Student: The target is the DAC domain of the DNA integrity scanning protein DisA from Clostridium botulinum.

Target sequence: DKELMNILKIMAPGTPLREGLENILRAKTGGLLILGDSDQILKLVDGGFKINSEYSPSYVYELAKMDGSIVLSSDLKKILCANAQLIPDSSIPTFETGTRHRTADRVAKQTGAIVIAISQRRNIITVYKGGIKYVLRDS

Starting nanobody, numbered sequentially along the chain: QLQLVESGGGLVQAGGSMRLSCAASGFIFNGPSGWHRQAPGKQRELVAKIDRDDTDYDDSVKGRFTISRDNTKNTVYLQMNSLKVEDTAVYYCAAYHKRYILDYEYWGQGTQVTVSS

In silico complex, binder last:
């Protein structure tokens, strides 16, 4: 399945994305990241700081200390903005109970983008894409 | 073809009871599953959820609705008692199907429940 393979590739140990996510876990700050810069994605982004820098695992570590979300370019080479609120259509159903995870699930369904929610309390990384969910535990 | 099919909906008088069924075709219930409803002019809302032995209910239906899963029939049920006019909605079954390390979310087409006074 192409979607399975894509998610596994970007989440593989040693990738720059995986390193960034693990850095955020170690920071105990939680996180919310959306991967993509299509018009449909950018319409959901409200506020935040324009960053427009090269992607770095250490940068997302620092940026995740702020509330809100981090938006990465579709090729995962740039950090577009941070501290941004994601405003998905609230009519999109979700099984999730926490605000961060409900937002992530809805955005992923609405846009087709990969959205990643990090829970420091549960020590898990959850990846959402169009009704597909991948939970990475205790890594 | 992987799909969820709801049945059991229809017209019922207030105070009555009704049981909805949701059968999975092409896969086995092996993850969280549940029922959502959408009343006219409202957003779709979670009604009841079951994951193994854990159940969770919206406050508006606690004590009146019961969700259960029968793995031998590959079916999830929603028993609705003491029905009220405000329970009128299209009820949708939803479930995650675990395939390897991924959870895939599936939705049924919905079944109409109409509660008349």
């Amino acid at each position: 399945d192409k979607e399975l393979m894509n998610i596994l590739k970007i989440m593989a140990p040693g990738t720059p994305l995986r390193e960034g996510l693990e850095n955020i876990l170690r920071a105990k700050t939680g996180g919310l990241l959306i991967l993509g810069d299509s018009d449909q994605i950018l319409k959901l982004v409200d506020g935040g700081f324009k960053i427009n820098s090269e992607y770095s695992p250490s940068y997302v570590y620092e940026l995740a200390k702020m509330d809100g979300s981090i938006v990465l370019s579709s090729d995962l080479k740039k950090i577009l903005c941070a501290n941004a609120q994601l405003i998905p259509d609230s009519s999109i159903p979700t099984f999730e109970t926490g605000t961060r995870h409900r937002t992530a699930d809805r955005v992923a369904k609405q846009t087709g983008a990969i959205v990643i929610a990090i829970s420091q309390r549960r020590n898990i990384i959850t990846v959402y894409k169009g009704g597909i969910k991948y939970v990475l535990r205790d890594s | 073809q992987l799909q969820l099919v709801e049945s059991g909906g229809g017209l019922v008088q207030a105070g009555g009871s009704m049981r909805l069924s949701c059968a999975a075709s092409g896969f086995i219930f092996n993850g969280p599953s549940g029922w959502h409803r959408q009343a006219p002019g409202k957003q779709r809302e979670l009604v009841a959820k079951i994951d193994r032995d854990d159940t969770d209910y919206d406050d508006s239906v606690k004590g009146r609705f019961t969700i259960s899963r029968d793995n031998t029939k590959n079916t999830v049920y929603l028993q609705m008692n003491s029905l009220k006019v405000e329970d009128t909605a299209v009820y949708y079954c939803a479930a995650y199907h675990k395939r390897y390390i991924l959870d895939y979310e599936y939705w049924g087409q919905g079944t109409q429940v109409t509660v008349s006074s």

All structures and changes in binding here are computed predictions, not measurements.

In the first round, what comes of changing the binder's arginine 52 to aspartate and isoleucine 101 to glycine?

Tutor: Predicted stability stays about the same, so the starting design remains the baseline, our best so far. Position 52, in CDR2, has no lasting target contact either way. In CDR3, Ile101 rests against target Leu8 and Tyr134, whereas glycine only grazes Tyr134, which suggests that this packing is dispensable.

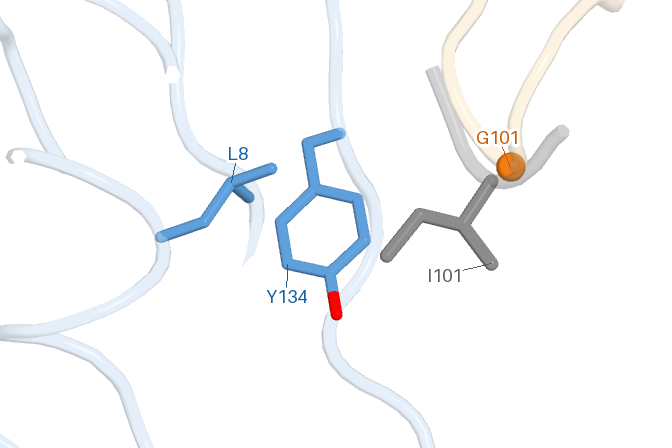
Isoleucine 101 to glycine near target Leu8 and Tyr134, with the old side chain gray, the new residue orange and the target's residues blue. In every panel, a dashed line is a polar contact in that particular model; the description keeps to bonds found in a majority of the models.

Student: What about isoleucine 28 to threonine, isoleucine 101 to glycine and aspartate 103 to leucine?

Tutor: These are predicted to stabilize the complex greatly, and all enter the baseline. Position 28, in CDR1, stays off the target, and Gly101 again gives up packing. Like aspartate, Leu103 lies against target Lys133 and shares a backbone hydrogen bond with it. Leucine may suit the lysine's hydrocarbon stem, but the contacts do not explain so large a gain.

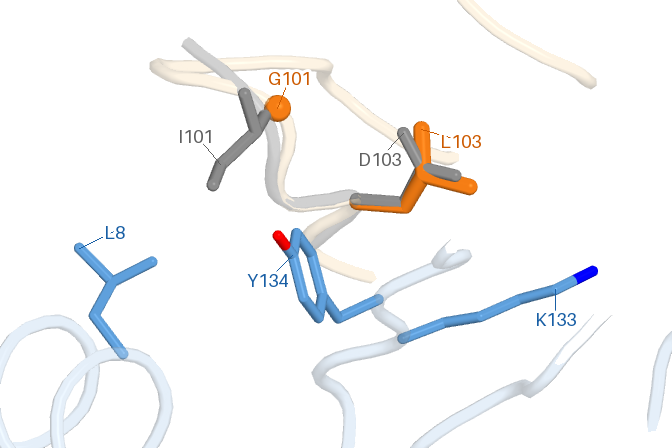
Aspartate 103 to leucine and isoleucine 101 to glycine, with target Leu8, Lys133 and Tyr134.

Student: Suppose alanine 94 and alanine 95, in CDR3, both change to phenylalanine?

Tutor: The pair is predicted to destabilize the complex severely and is dropped. Binder Ala94 sits against target Phe95, which binder Ala95 just brushes. The variant cannot be placed reliably on the target, perhaps because the rings do not fit where methyl groups did.

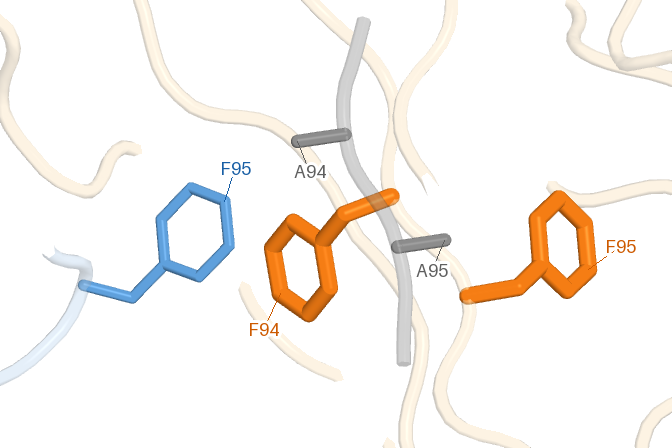
Alanine 94 and alanine 95 to phenylalanine, with target Phe95.

Student: And serine 33 to alanine with tyrosine 96 to aspartate?

Tutor: A slight destabilization is predicted, so the baseline stands. Position 33 skims target Phe95 either way. Binder Tyr96 lies against target Phe95 and Lys133, and aspartate trades that packing for a salt bridge to Lys133. Binder Glu105 also loses its backbone hydrogen bond to target Gly131. The new contacts apparently fall just short of compensating.

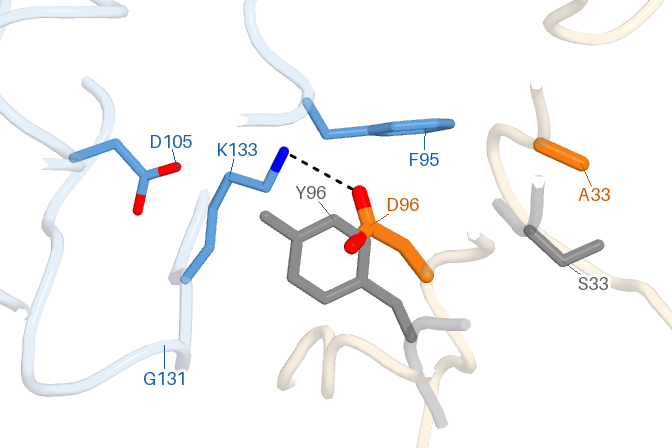
Tyrosine 96 to aspartate and serine 33 to alanine, with target Phe95, Asp105, Gly131 and Lys133.

Student: How do glycine 34 to isoleucine and lysine 49 to tyrosine fare?

Tutor: They are predicted to destabilize the complex and are not kept. Both original residues lightly touch target Phe95. The variant binds in a different orientation, with Ile34 near target Leu8 and Tyr49 against target Asp1 and Met5. Added bulk may crowd the space around Phe95.

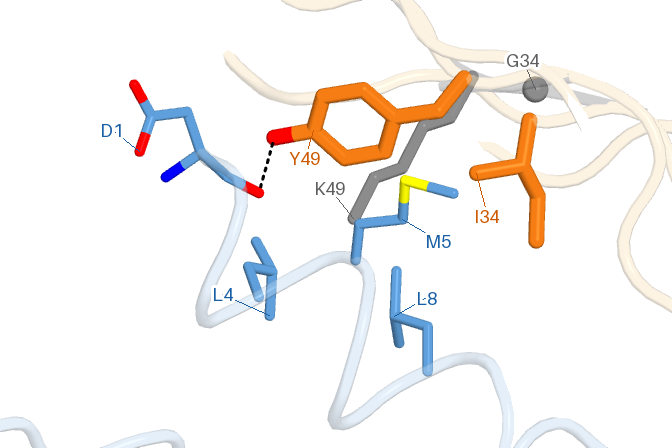
Lysine 49 to tyrosine and glycine 34 to isoleucine, with the old binder overlaid on the new pose beside target Asp1, Leu4, Met5 and Leu8.

Student: What happens with aspartate 54 to glutamate and tyrosine 100 to proline?

Tutor: This round is predicted to destabilize the complex greatly, and neither is retained. Neither position holds a steady target contact before or after, yet binder Leu103 loses its packing against target Lys133, and binder Gly101 gains a backbone hydrogen bond to target Val135. Proline restricts the backbone and may reshape CDR3, though its effect is not isolated.

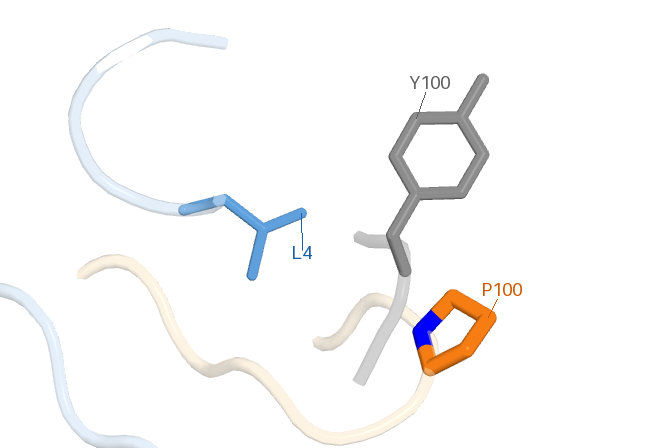
Tyrosine 100 to proline, with target Leu4.

Student: What about proline 32 to valine and tyrosine 96 to phenylalanine?

Tutor: Together they are predicted to stabilize the complex, and both join the baseline. Val32, in CDR1, reaches target Phe95, where proline had no steady contact. Binder Phe96 keeps the ring contacts with target Phe95 and Lys133, while binder Leu46 and Lys49 also settle against Phe95. A fuller nonpolar enclosure of that ring is a plausible reason.

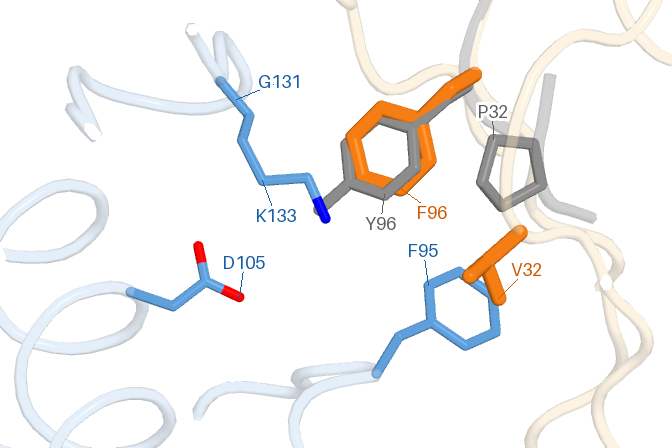
Tyrosine 96 to phenylalanine and proline 32 to valine, with target Phe95, Asp105, Gly131 and Lys133.

Student: And asparagine 30 to threonine with aspartate 56 to tyrosine?

Tutor: The complex is predicted to be slightly stabilized, making this the new baseline. Position 30 stays clear of the target. In CDR2, Asp56 hardly reaches target Thr97, while tyrosine rests against it, probably because the ring offers a broader surface.

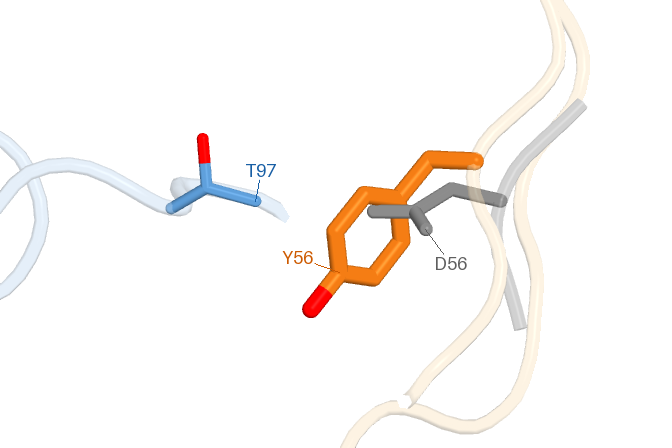
Aspartate 56 to tyrosine, with target Thr97.

Student: What follows from tyrosine 56 to asparagine, tyrosine 100 to tryptophan and glutamate 105 to glutamine?

Tutor: Strong destabilization is predicted, with no dependable placement of the binder, so the baseline holds. There, Tyr56 meets target Thr97, Tyr100 now meets target Leu4, and Glu105 forms a salt bridge with target Lys109. Glutamine would remove that charge pairing, even while easing repulsion from target Asp105. Any of the substitutions could contribute.

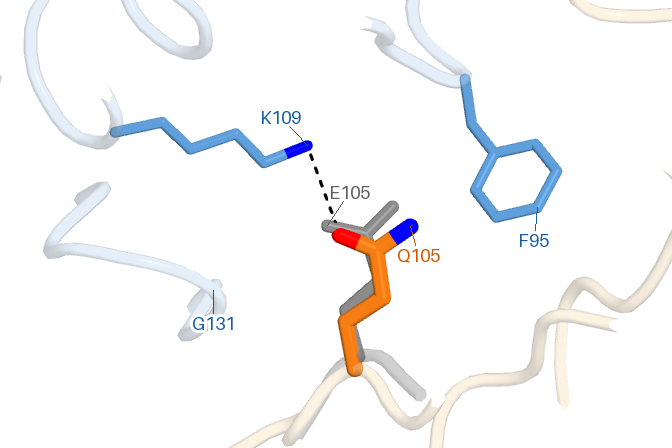
Glutamate 105 to glutamine, with target Phe95, Lys109 and Gly131.

Student: How about alanine 95 to tyrosine and phenylalanine 96 to leucine?

Tutor: They are predicted to destabilize the complex greatly and are discarded. Binder Tyr95 only grazes target Phe95, as alanine did, and Leu96 keeps that ring contact but loses target Lys133. Binder Lys49 also loses its hydrogen bond to the backbone of target Phe95. Bulk at binder position 95 is again a suspect, alongside the smaller side chain at 96.

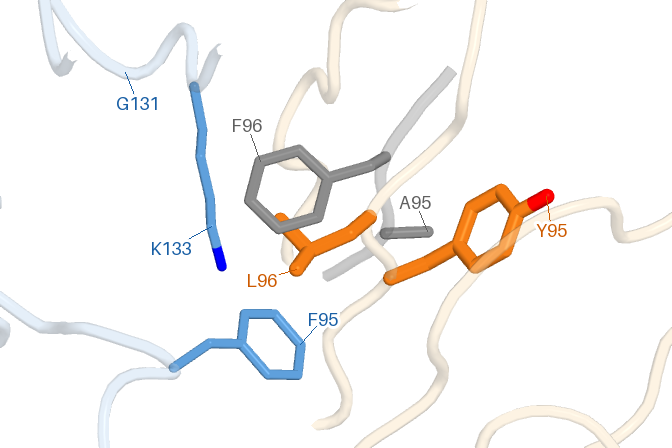
Phenylalanine 96 to leucine and alanine 95 to tyrosine, with target Phe95, Gly131 and Lys133.

Student: What do serine 33 to leucine and leucine 103 to tyrosine do?

Tutor: The prediction is that they destabilize the complex, so neither is kept. Position 33 still brushes target Phe95, and Tyr103 preserves both the backbone hydrogen bond and the packing with target Lys133. Both side chains grow, but the contacts leave the loss unexplained.

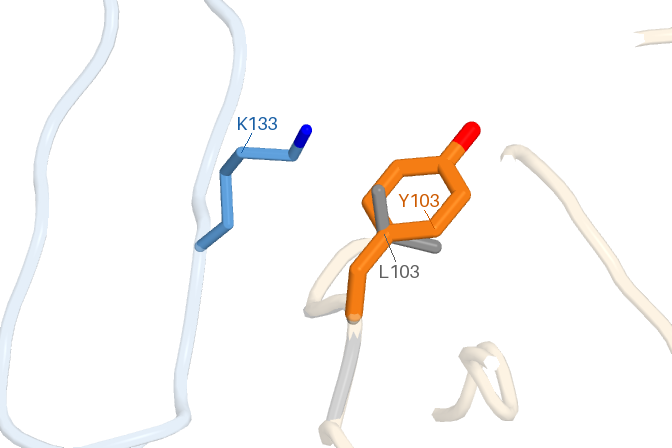
Leucine 103 to tyrosine, with target Lys133.

Student: Suppose phenylalanine 96 returns to tyrosine and leucine 103 to aspartate?

Tutor: That is predicted to leave stability essentially unchanged, and the baseline stays. Tyr96 meets target Phe95 and Lys133 as phenylalanine does, and Asp103 keeps leucine's contacts with Lys133. This cautions against crediting the earlier gains to Phe96 or Leu103 alone.

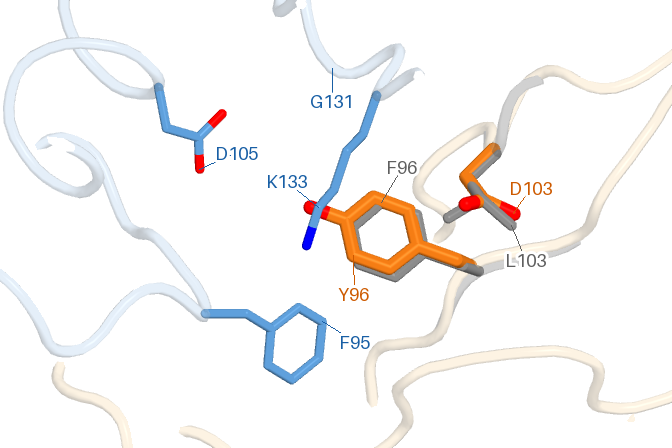
Phenylalanine 96 to tyrosine and leucine 103 to aspartate, with target Phe95, Asp105, Gly131 and Lys133.

Student: And valine 32 to methionine, tyrosine 100 to alanine and leucine 103 to glutamine?

Tutor: The complex is predicted to be about equally stable, so these are not adopted. Met32 still covers target Phe95, Gln103 retains the contacts with target Lys133, and Ala100 keeps only a faint touch on target Leu4. Position 32 seems to accept another nonpolar side chain, and the ring at 100 looks optional.

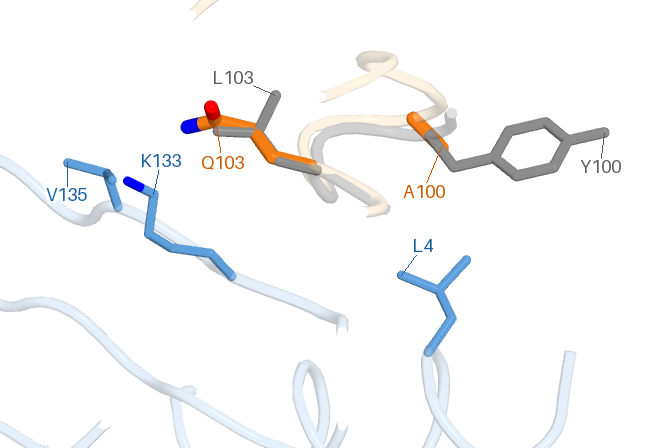
Leucine 103 to glutamine and tyrosine 100 to alanine, with target Leu4, Lys133 and Val135.

Student: What about tyrosine 56 to aspartate with phenylalanine 96 to tyrosine?

Tutor: This pair is predicted to destabilize the complex and is set aside. Tyr96 preserves the ring contacts, but Asp56 scarcely reaches target Thr97. Since Tyr96 is tolerated alongside Asp103, the lost packing at 56 is the likelier cause.

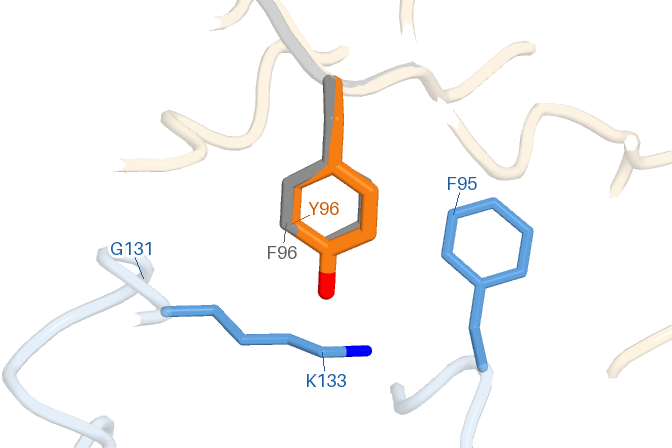
Phenylalanine 96 to tyrosine, with target Phe95, Gly131 and Lys133.

Student: How does a round with tyrosine 56 to serine and leucine 103 to serine turn out?

Tutor: Destabilization is predicted here too, leaving the baseline in place. Ser103 maintains the contacts with target Lys133, whereas Ser56 loses target Thr97. Binder His36 also loses its hydrogen bond to the backbone of target Thr94. This fits a preference for a ring at 56, without isolating it.

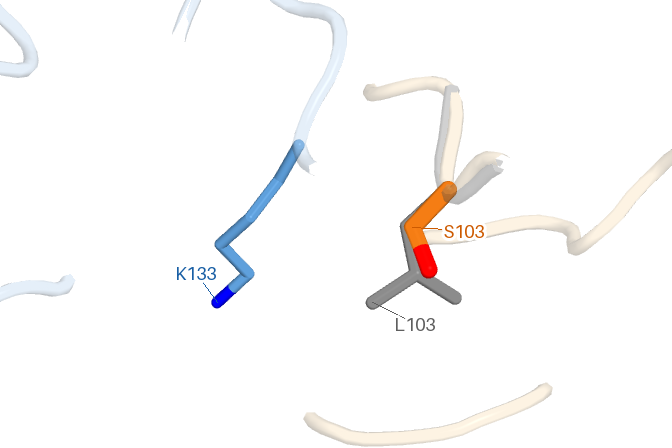
Leucine 103 to serine, with target Lys133.

Student: What of serine 33 to leucine, lysine 49 to tryptophan and leucine 103 to tryptophan?

Tutor: They are predicted to destabilize the complex severely, and none carries forward. The binder sits differently, with Leu33 off the target and Trp103 against target Leu4 and Tyr134. Trp49 meets target Leu8, giving up lysine's packing and hydrogen bond with target Phe95. Both rounds with an aromatic residue at 49 shift the binder, though each includes other substitutions.

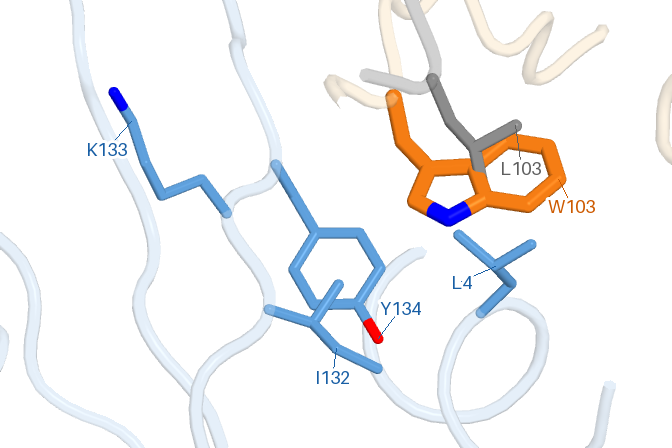
Leucine 103 to tryptophan, with the old binder overlaid on the new pose beside target Leu4, Ile132, Lys133 and Tyr134.

Student: And alanine 95 to tryptophan with tyrosine 100 to leucine?

Tutor: A large destabilization is predicted, so both are dropped. In the baseline, Ala95 grazes target Phe95 and Tyr100 leans on target Leu4, but the variant yields no trustworthy arrangement to compare. Because position 100 tolerates alanine in an earlier round, crowding at binder position 95 is the more plausible explanation.

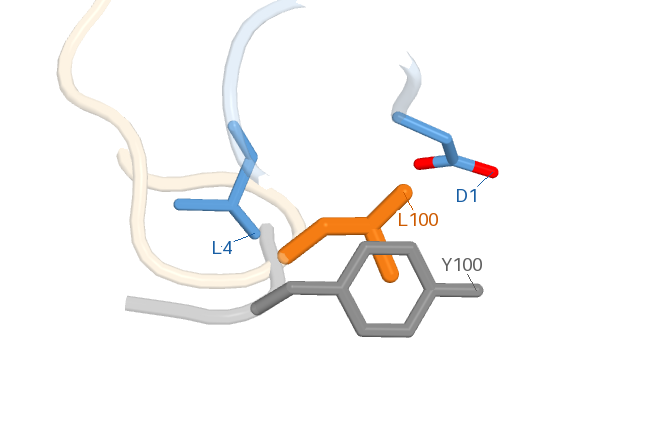
Tyrosine 100 to leucine, with target Asp1 and Leu4.

Student: What happens with phenylalanine 29 to leucine and valine 32 to proline?

Tutor: These are predicted to destabilize the complex, and the baseline is retained. Position 29 has no lasting target contact in either form. Pro32 only skims the target Phe95 that valine covers, binder Leu46 slips off that ring, and binder Phe96 loses target Lys133. The enclosure appears to loosen.

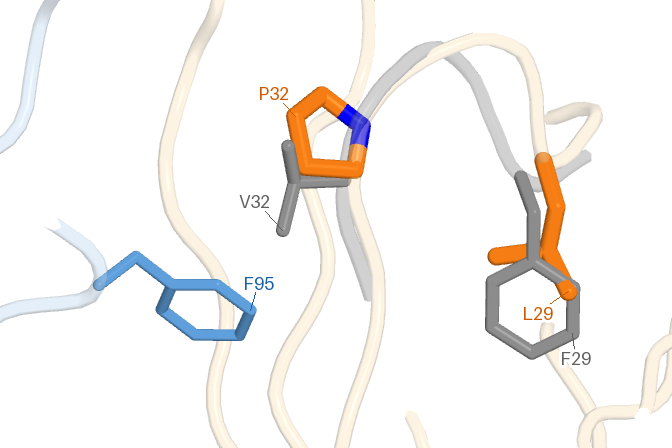
Valine 32 to proline and phenylalanine 29 to leucine, with target Phe95.

Student: And valine 32 to proline with lysine 98 to glutamate?

Tutor: That combination is also predicted to destabilize the complex and is not kept. Position 98 stays off the target. Pro32 leaves target Phe95 for a faint touch on Lys133, and binder Phe96 again loses its packing against that lysine. Proline is common to both rounds, which points to position 32.

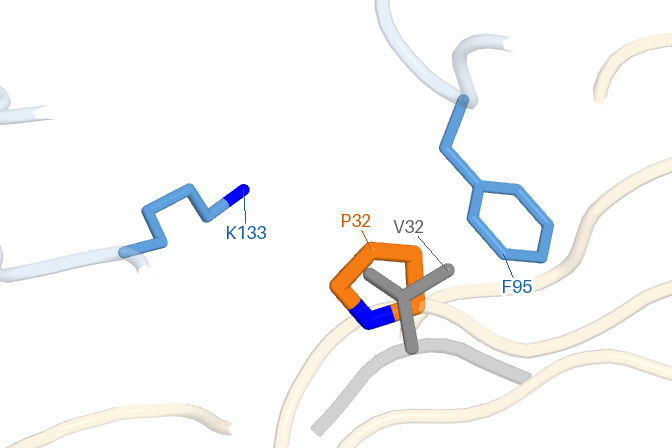
Valine 32 to proline, with target Phe95 and Lys133.

Student: Which design is best overall?

Tutor: The baseline from the eighth round, which is predicted to form a far more stable complex than the starting design, with a confidently modelled interface. It carries isoleucine 28 to threonine, asparagine 30 to threonine, proline 32 to valine, aspartate 56 to tyrosine, tyrosine 96 to phenylalanine, isoleucine 101 to glycine and aspartate 103 to leucine.

Its sequence is: QLQLVESGGGLVQAGGSMRLSCAASGFTFTGVSGWHRQAPGKQRELVAKIDRDDTYYDDSVKGRFTISRDNTKNTVYLQMNSLKVEDTAVYYCAAFHKRYGLLYEYWGQGTQVTVSS

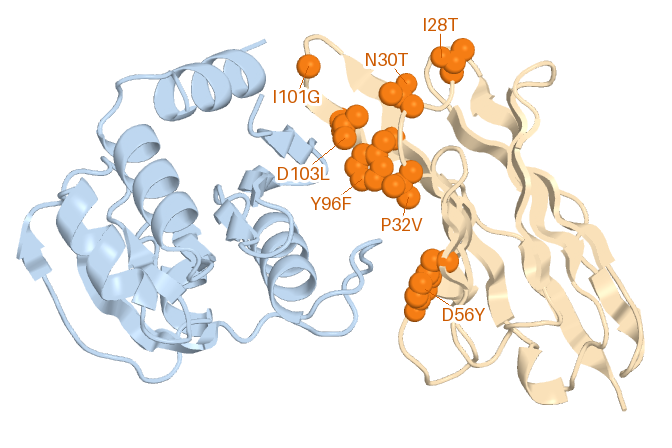
The whole final complex, with the target pale blue, the binder pale orange and the side chains that differ from the start as orange spheres.

Student: So what does this target want from a binder?

Tutor: The predictions favor a snug enclosure for target Phe95, built from binder Val32, His36, Leu46, Lys49, Ala94 and Phe96. They favor valine or methionine at 32, phenylalanine or tyrosine at 96, and lysine at 49, which offers both a nonpolar stem and a hydrogen bond. Nearby, tyrosine at 56 covers target Thr97, while framework residues Gln43, Arg44 and Trp107 hold the target loop at Ser90, Ser91 and Pro93.

CDR3 also pairs with the target backbone at Gly131 and Lys133. The bond from binder position 103 needs no particular side chain, which may be why leucine, aspartate and glutamine all appear acceptable. The favored design keeps Leu102 and Tyr104 against target Ile132 and Glu105 paired with target Lys109, although none is tested alone.

The predictions disfavor variants with bulky residues at binder positions 94 and 95, aromatics at 49 or 103, leucine at 33, small polar residues at 56, or proline at 32 or 100. Because the substitutions come in combinations, each of these preferences remains an inference.